Designing a nanobody against a DUF551 domain-containing protein

The target is a DUF551 domain-containing protein from Eubacteriales, possibly just one domain of it, and the binder is a 126-residue nanobody.

Target sequence: MKTVKDAPAVAAAPEWISVKEKLPKDDGYNGTVLATDGSIVITAPSSSVTIDGAITHWMSLPEPPKEKE

Starting design: QVQLVESGGGLVQAGGSLRLSCAVSGRTDSVIAMGWFRQAPGKEREFVAGIVLRMRYTYVADSAKGRFTISRDNAKNSVYLQMDSLKPEDTALYYCAANVGSLVIDLMDEDDYNYWGQGTQVTVSS

Co-folded model of the target and the binder:
């Protein structure tokens, strides 16, 4: 029986990731992301996030809140 | 207020091309994003292509990727949908839509668009 007991409950605030540091495809992520130019935020397919566009930062969607047990 | 007027629809044979235009008037500096949607008879309205004006971000639905291109002309306050390699399945009423005032936008969600044009008919014959 294995539990991931030492993994912290992920309570860290989501952080914007610079497209200069990493793109969603670099993690193999294929889904919807939040993307921004610093003034507005859009939902976009991860494949749309590129270095040479106007998008400067992205992040994956936050996980839903965990239910208390 | 923002007003949207589509033009450029018509009858075309399969394999042909059309260019739809959406002229934007009124408080055009308040427009954040524009989208093209279409509705065939008896079907739900579906997203075709969208653009976030400040970000120069565009996205085209998978059914139209490689065939349709969305673009803008800032000087004329217009957004275009270039439709190439048209198929009978593309027959629909095409709507232009605009988002004004949002800070968070899903281009593919029609509920995020608060202004709509009247639609322009595209008919593709085989």
């Amino acid at each position: 029986m294995k539990t991931v007991k030492d993994a912290p409950a992920v309570a860290a605030a989501p952080e914007w990731i610079s497209v200069k540091e990493k793109l969603p495809k670099d993690d193999g992520y294929n889904g919807t992301v939040l993307a921004t130019d610093g003034s507005i935020v859009i939902t976009a397919p991860s494949s749309s996030v590129t270095i040479d566009g106007a998008i400067t930062h992205w992040m994956s969607l936050p996980e839903p809140p965990k239910e208390k047990e | 207020q923002v007003q949207l007027v589509e033009s450029g629809g018509g009858l075309v044979q399969a394999g042909g091309s059309l260019r739809l235009s959406c002229a934007v008037s009124g408080r055009t500096d308040s427009v954040i994003a524009m989208g093209w949607f279409r509705q065939a008879p008896g079907k739900e309205r579906e997203f075709v292509a969208g653009i976030v004006l400040r970000m120069r971000y565009t996205y085209v639905a998978d059914s139209a990727k490689g065939r349709f291109t969305i673009s803008r002309d800032n000087a004329k306050n217009s957004v275009y949908l270039q439709m190439d390699s048209l198929k009978p399945e593309d027959t629909a009423l095409y709507y232009c839509a605009a988002n004004v005032g949002s800070l968070v936008i899903d281009l593919m969600d029609e509920d995020d668009y608060n202004y709509w044009g009247q639609g322009t008919q595209v008919t593709v014959s085989s």

The target site is largely hydrophobic. It comprises strand residues L34, T36 and V41 through P45, helix residue S48, and loop residues D37, I40, A54 and I55. Numbering is sequential along each chain, with no antibody scheme.

All structures and binding outcomes here are computed, not measured. Each trial changes the nanobody's parent sequence, meaning the best design so far. That is initially the starting design, which has no reliable modelled position on the target.

Trial 1 changes Y to S at position 59 in CDR2 and I to T at position 105 in CDR3. The variant is predicted to lose affinity. Both side chains become smaller and more polar, but neither design is placed well enough for contacts to explain the result.

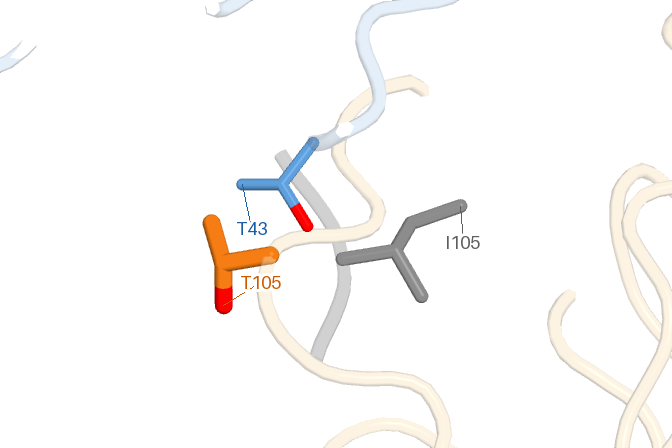
I to T at position 105 near target T43, with the old binder overlaid on the new pose (old side chain gray, new orange, target residues blue). These views use one predicted model apiece and draw its polar contacts as dashes; only those that persist from model to model count as bonds in the text.

Trial 2 changes Y to A at position 57 and I to V at position 105. Of the two designs, the parent sequence is the better predicted binder. Removing nonpolar surface may be the cost, though again there is no dependable structure to consult.

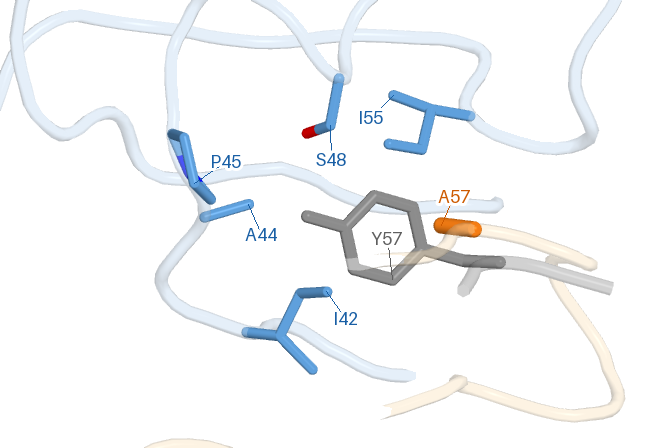
Y to A at position 57, with target I42, S48 and I55.

Trial 3 changes R to K at position 54 and R to G at position 56. Predicted affinity rises, and this becomes the parent sequence. The nanobody now has a credible pose, in which its K54 makes no lasting contact and its G56 only grazes target A54. The benefit may be indirect, with less bulk and a more flexible backbone letting CDR2 settle.

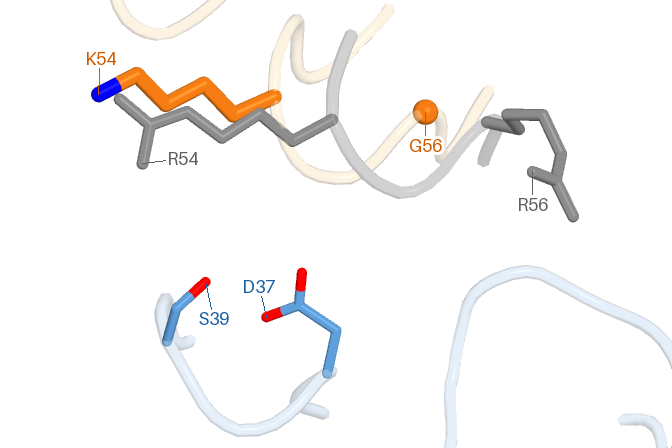
R to K at position 54 and R to G at position 56, with target D37 and S39.

Trial 4 changes Y to L at position 57 and Y to N at position 59. The variant is expected to lose affinity. In the parent sequence, Y57 lies against target I42, S48 and I55 and hydrogen bonds to S48, while Y59 rests on target P45. Aromatic rings suit such nonpolar surfaces, and losing both may be why the pose becomes uncertain.

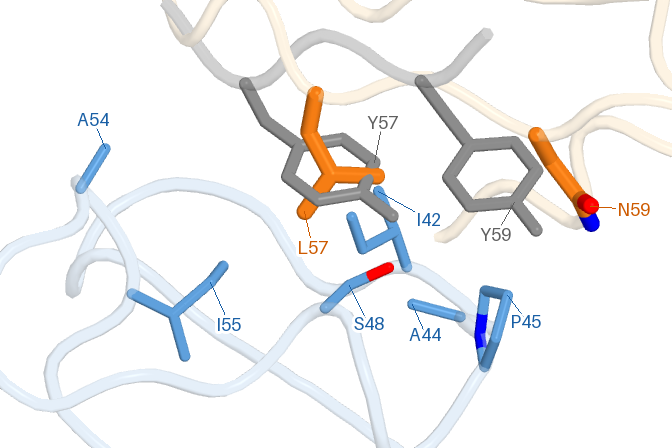
Y to L at position 57 and Y to N at position 59, with target I42, P45 and S48.

Trial 5 changes L to R at position 103, V to P at 104, M to F at 108 and D to G at 111. The variant is the better predicted binder, and all four changes carry forward. Where V104 met target V41 and I42, P104 also reaches L34 and T43, and F108 gains a contact with target P45. R103, like the leucine, only brushes target V41, and position 111 stays unengaged. The two new rings are plausible contributors, but neither is tested alone.

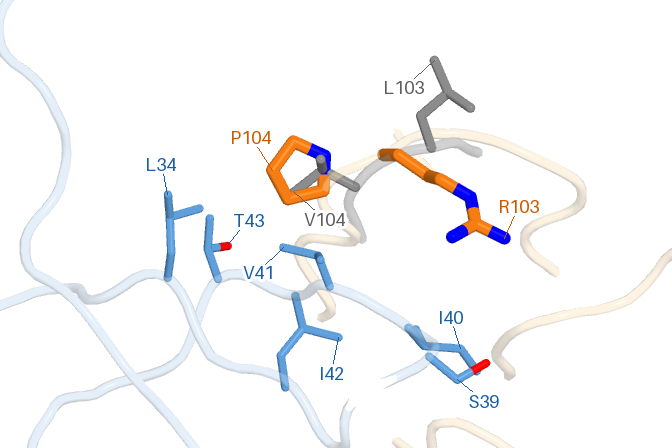
V to P at position 104 and L to R at position 103, with target L34 and V41 through T43.

Trial 6 changes I to F at position 32, V to N at 52, M to Q at 55 and Y to P at 59. Predicted affinity falls sharply, and no clear pose remains. In the parent sequence, M55 nestles among target T36, D37, I42, A54 and I55, while V52 packs against target I40, which I32 merely skims. Polar amides probably suit this patch poorly, and proline also removes the tyrosine covering target P45 and S48.

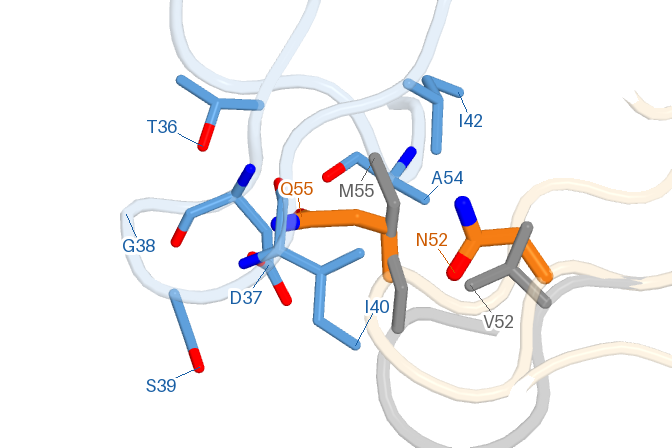
M to Q at position 55 and V to N at position 52, overlaid on the earlier pose near target T36, I40 and I42.

Trial 7 changes M to Q at position 55, G to Q at 56, Y to F at 57 and P to N at 104. The variant is predicted to lose much of its affinity. Its placement is uncertain, but two well-packed residues, M55 and P104, turn polar, and F57 lacks the hydroxyl for a hydrogen bond to target S48.

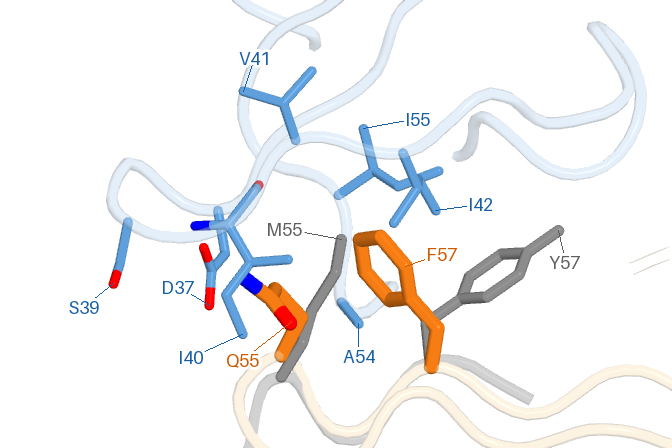
M to Q at position 55 and Y to F at position 57, overlaid on the earlier pose near target I42, A54 and I55.

Trial 8 changes V to I at position 52 and Y to K at position 59. The parent sequence is by far the better predicted binder. Isoleucine might crowd target I40, and lysine offers target P45 a flexible, charged chain instead of a flat ring. Without a trustworthy pose, both explanations are tentative.

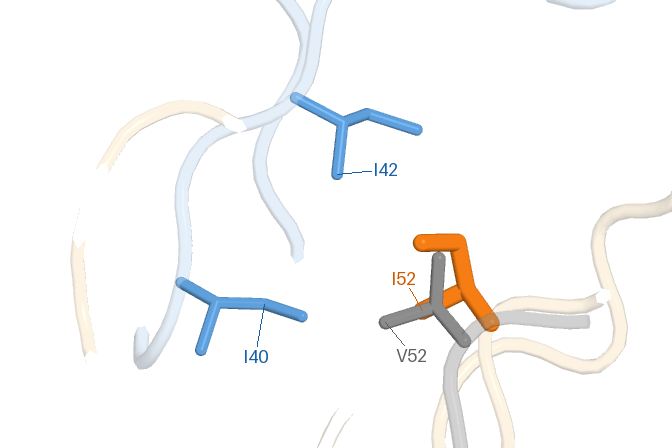
V to I at position 52, with target I40 and I42.

Trial 9 changes Y to R at position 57 and Y to K at position 59. Computed affinity drops steeply, and the pose is unresolved. The tyrosines cover target I42, P45, S48 and I55, an uncharged surface that probably cannot compensate for burying two positive charges.

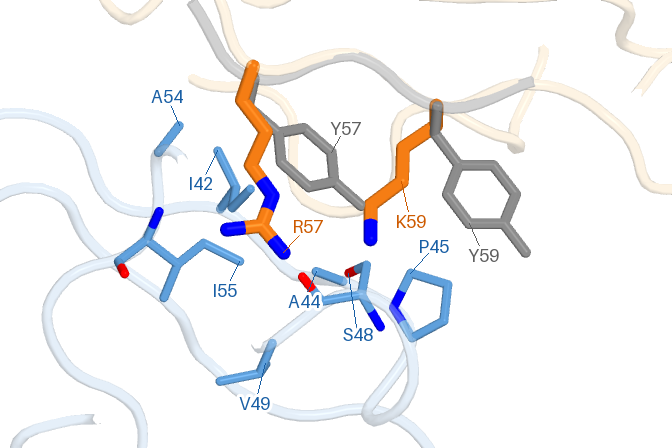
Y to R at position 57 and Y to K at position 59, overlaid on the earlier pose near target I42, P45 and S48.

Trial 10 changes Y to F at position 57 and P to Q at position 104. The variant is expected to bind far more weakly, and it cannot be placed reliably. Phenylalanine keeps the ring but drops the hydroxyl, while glutamine replaces proline's compact fit against the target strands. Either could be responsible.

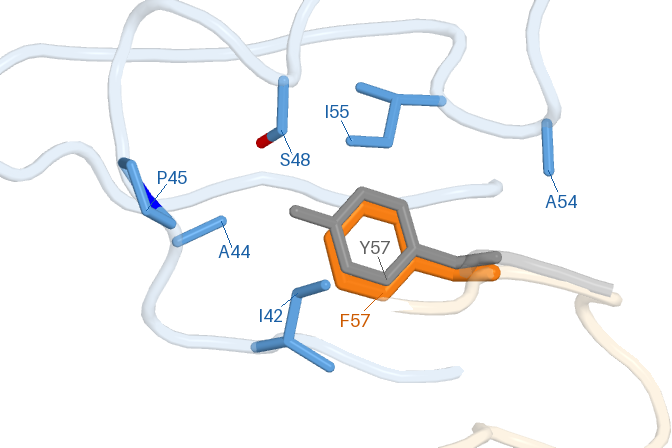
Y to F at position 57, with target I42, S48 and I55.

Trial 11 changes R to Q at position 103, P to V at 104, L to E at 107 and G to D at 111. Predicted binding strongly favors the parent sequence. Of the replaced residues, only P104 makes substantial contact, so its loss is a natural suspect. The variant has no clear pose, however, and a more negative CDR3 could also matter.

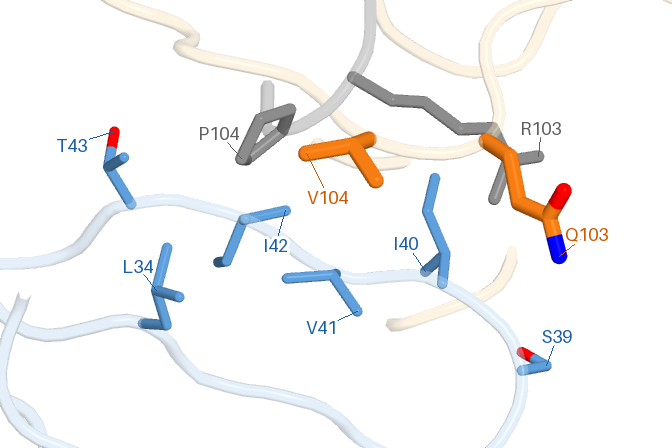
P to V at position 104 and R to Q at position 103, with target L34 and V41 through T43.

Trial 12 changes Y to I at position 57, P to M at 104, I to V at 105 and D to K at 106. Modelled affinity falls a long way, leaving no dependable pose. In the parent sequence, I105 touches target I42 and forms backbone hydrogen bonds with target V41 and T43, much as neighboring strands do. Altering three consecutive residues may disturb that pairing, on top of losing the Y57 ring.

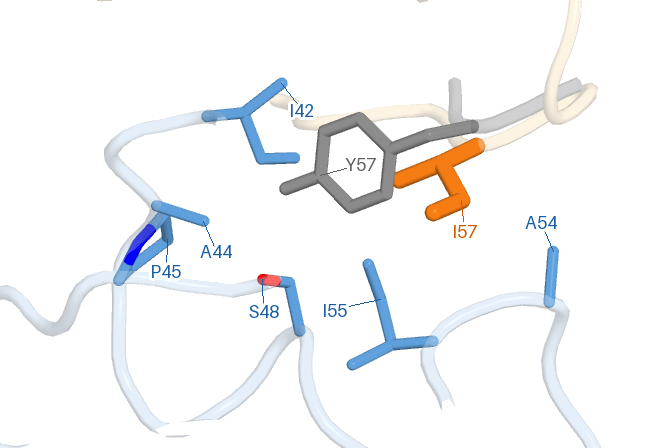
Y to I at position 57, with target I42, S48 and I55.

Trial 13 changes Y to L at position 57 and I to L at position 105. The variant is predicted to lose a great deal of affinity, and its placement is doubtful. Hydrophobicity alone seems insufficient. A leucine side chain cannot hydrogen bond to target S48, and it lacks isoleucine's beta branching, which favors an extended backbone.

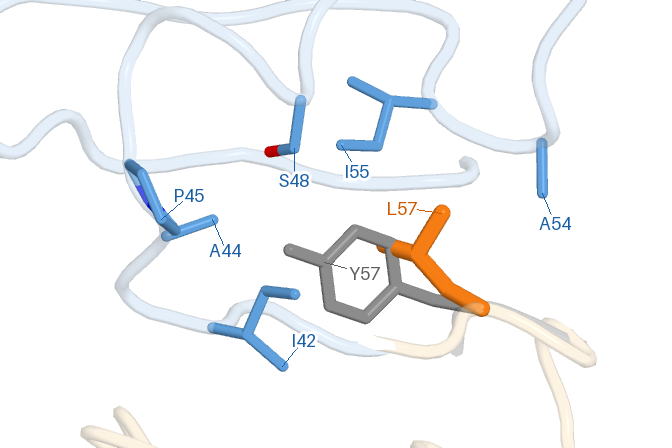
Y to L at position 57, with target I42, S48 and I55.

Trial 14 changes G to R at position 56, R to Q at 103, P to V at 104 and F to M at 108. The parent sequence is much the better predicted binder. Positions 56, 103 and 108 keep their target partners, but V104 retains only target V41. The unchanged M55 also leaves target T36, A54 and I55 and picks up I40, suggesting that both loops fit less well.

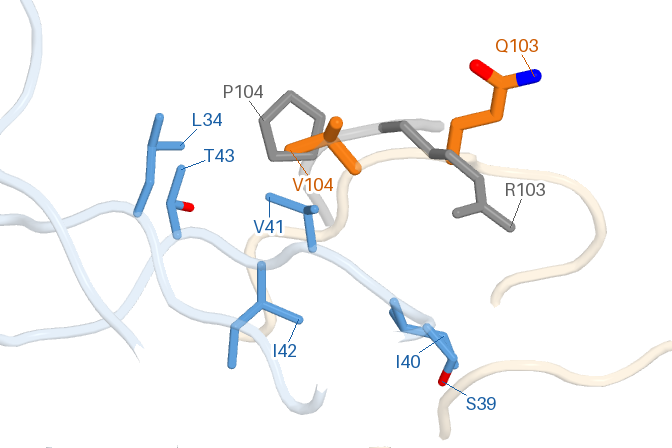
P to V at position 104 and R to Q at position 103, with target L34 and V41 through T43.

Trial 15 changes K to Q at position 54 and M to Y at position 55. Predicted affinity falls heavily, and the pose is uncertain. K54 only brushes target I40, so the likelier cause is position 55, where a rigid ring may not fit the space that flexible methionine fills among target T36, I42 and I55.

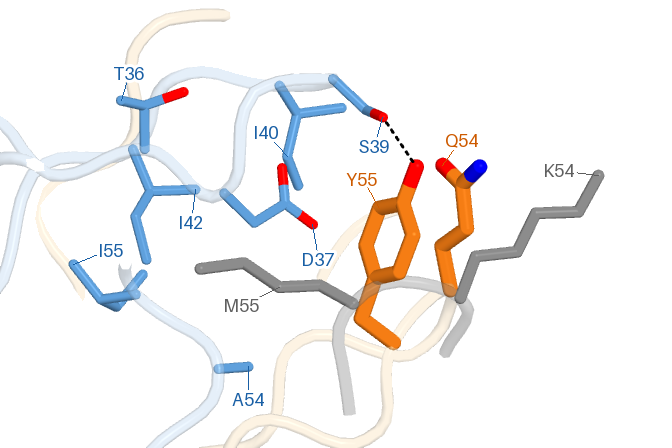
M to Y at position 55 and K to Q at position 54, with target T36, I40, I42 and I55.

Trial 16 changes I to L at position 32, Y to F at 59, P to K at 104 and D to G at 106. The variant is expected to suffer a large loss of affinity. It has no reliable pose, but lysine would bring charge toward target L34 and V41, and glycine could loosen CDR3 beside target T43. The milder changes cannot be judged separately.

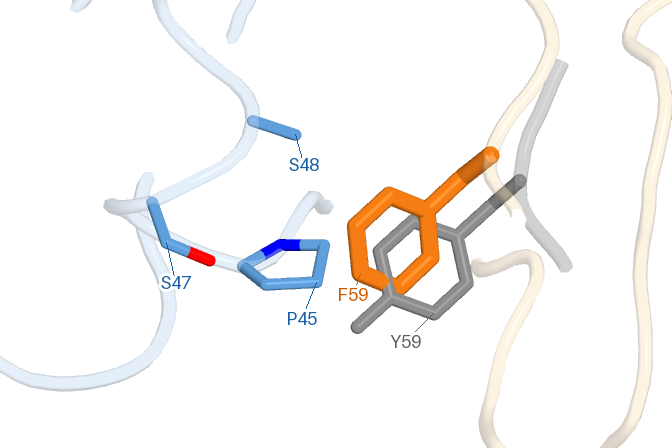
Y to F at position 59, with target P45, S47 and S48.

Trial 17 changes I to P at position 32 in CDR1 and D to N at position 109 in CDR3. The variant is by far the better predicted binder and becomes the parent sequence. Neither new residue holds a steady contact. Elsewhere, though, V52 gains target I42, M55 gains target I40, and D106 forms a hydrogen bond to target T43. A stiffer CDR1 or the removed charge may help the loops seat.

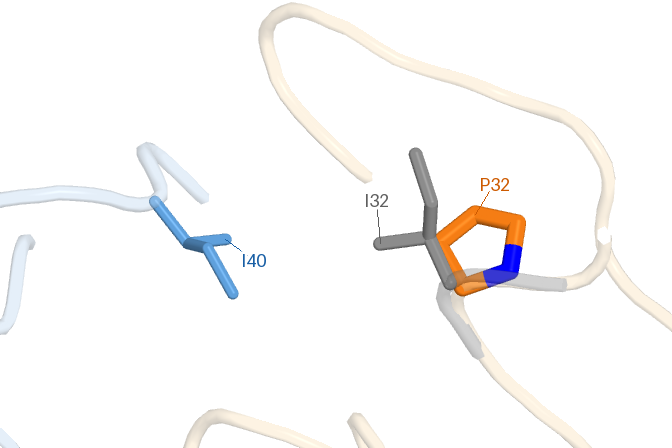
I to P at position 32, with target I40.

Trial 18 changes V to T at position 31 and P to V at position 104. Computed affinity falls sharply. Position 31 has no steady contact either way, whereas V104 keeps target V41 but gives up L34, I42 and T43, and Y57 loses target A44. New contacts from P32 and I105 to target I40, and a backbone hydrogen bond from R103 to target V41, apparently do not compensate. This points to the proline, though it does not isolate it.

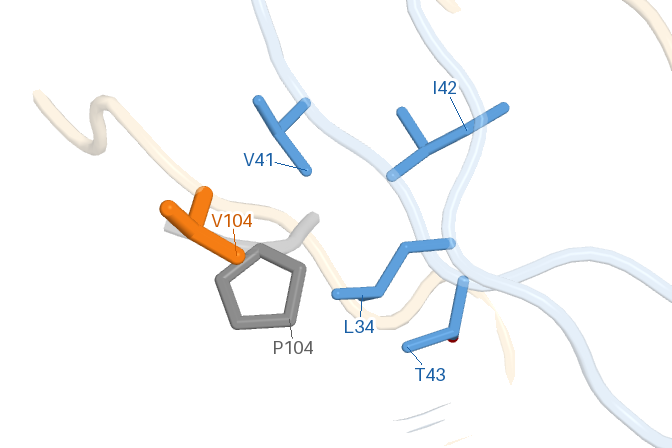
P to V at position 104, with target L34 and V41 through T43.

The best design overall comes from trial 17 and combines the changes of trials 3, 5 and 17. It is predicted to bind far better than the start, with moderate confidence in the modelled interface.

Final design: QVQLVESGGGLVQAGGSLRLSCAVSGRTDSVPAMGWFRQAPGKEREFVAGIVLKMGYTYVADSAKGRFTISRDNAKNSVYLQMDSLKPEDTALYYCAANVGSRPIDLFNEGDYNYWGQGTQVTVSS

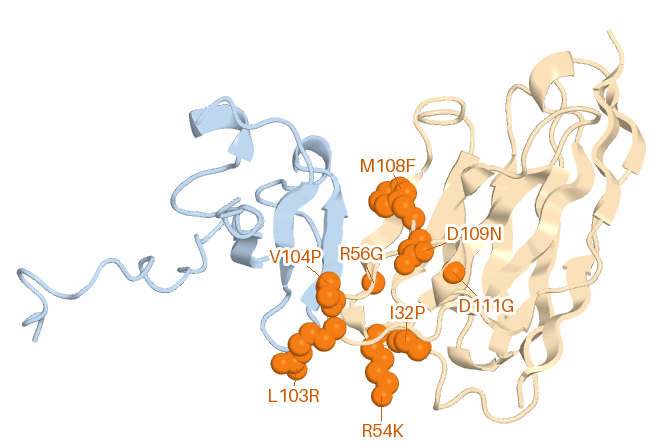
The final complex, with the target pale blue, the binder pale orange and side chains that differ from the start as orange spheres.

The predictions favor a binder that covers the nonpolar surface around target I42 with CDR2 and CDR3. In CDR2, that means a small hydrophobic V52, a flexible nonpolar M55, a Y57 that both packs and hydrogen bonds to target S48, and an aromatic Y59 over target P45. In CDR3, they favor a compact P104 against the strands, I105 pairing its backbone with target V41 and T43, D106 hydrogen bonding to T43, and R103 and F108 resting on target V41 and P45 respectively. P32, K54, G56, N109 and G111 accompany the predicted gains with little direct contact.

The predictions disfavor replacing P104 or either of those tyrosines, putting polar or bulkier residues at positions 52 and 55, and swapping I105 even for a close relative. Since every trial combines changes, these preferences for individual positions remain inferences.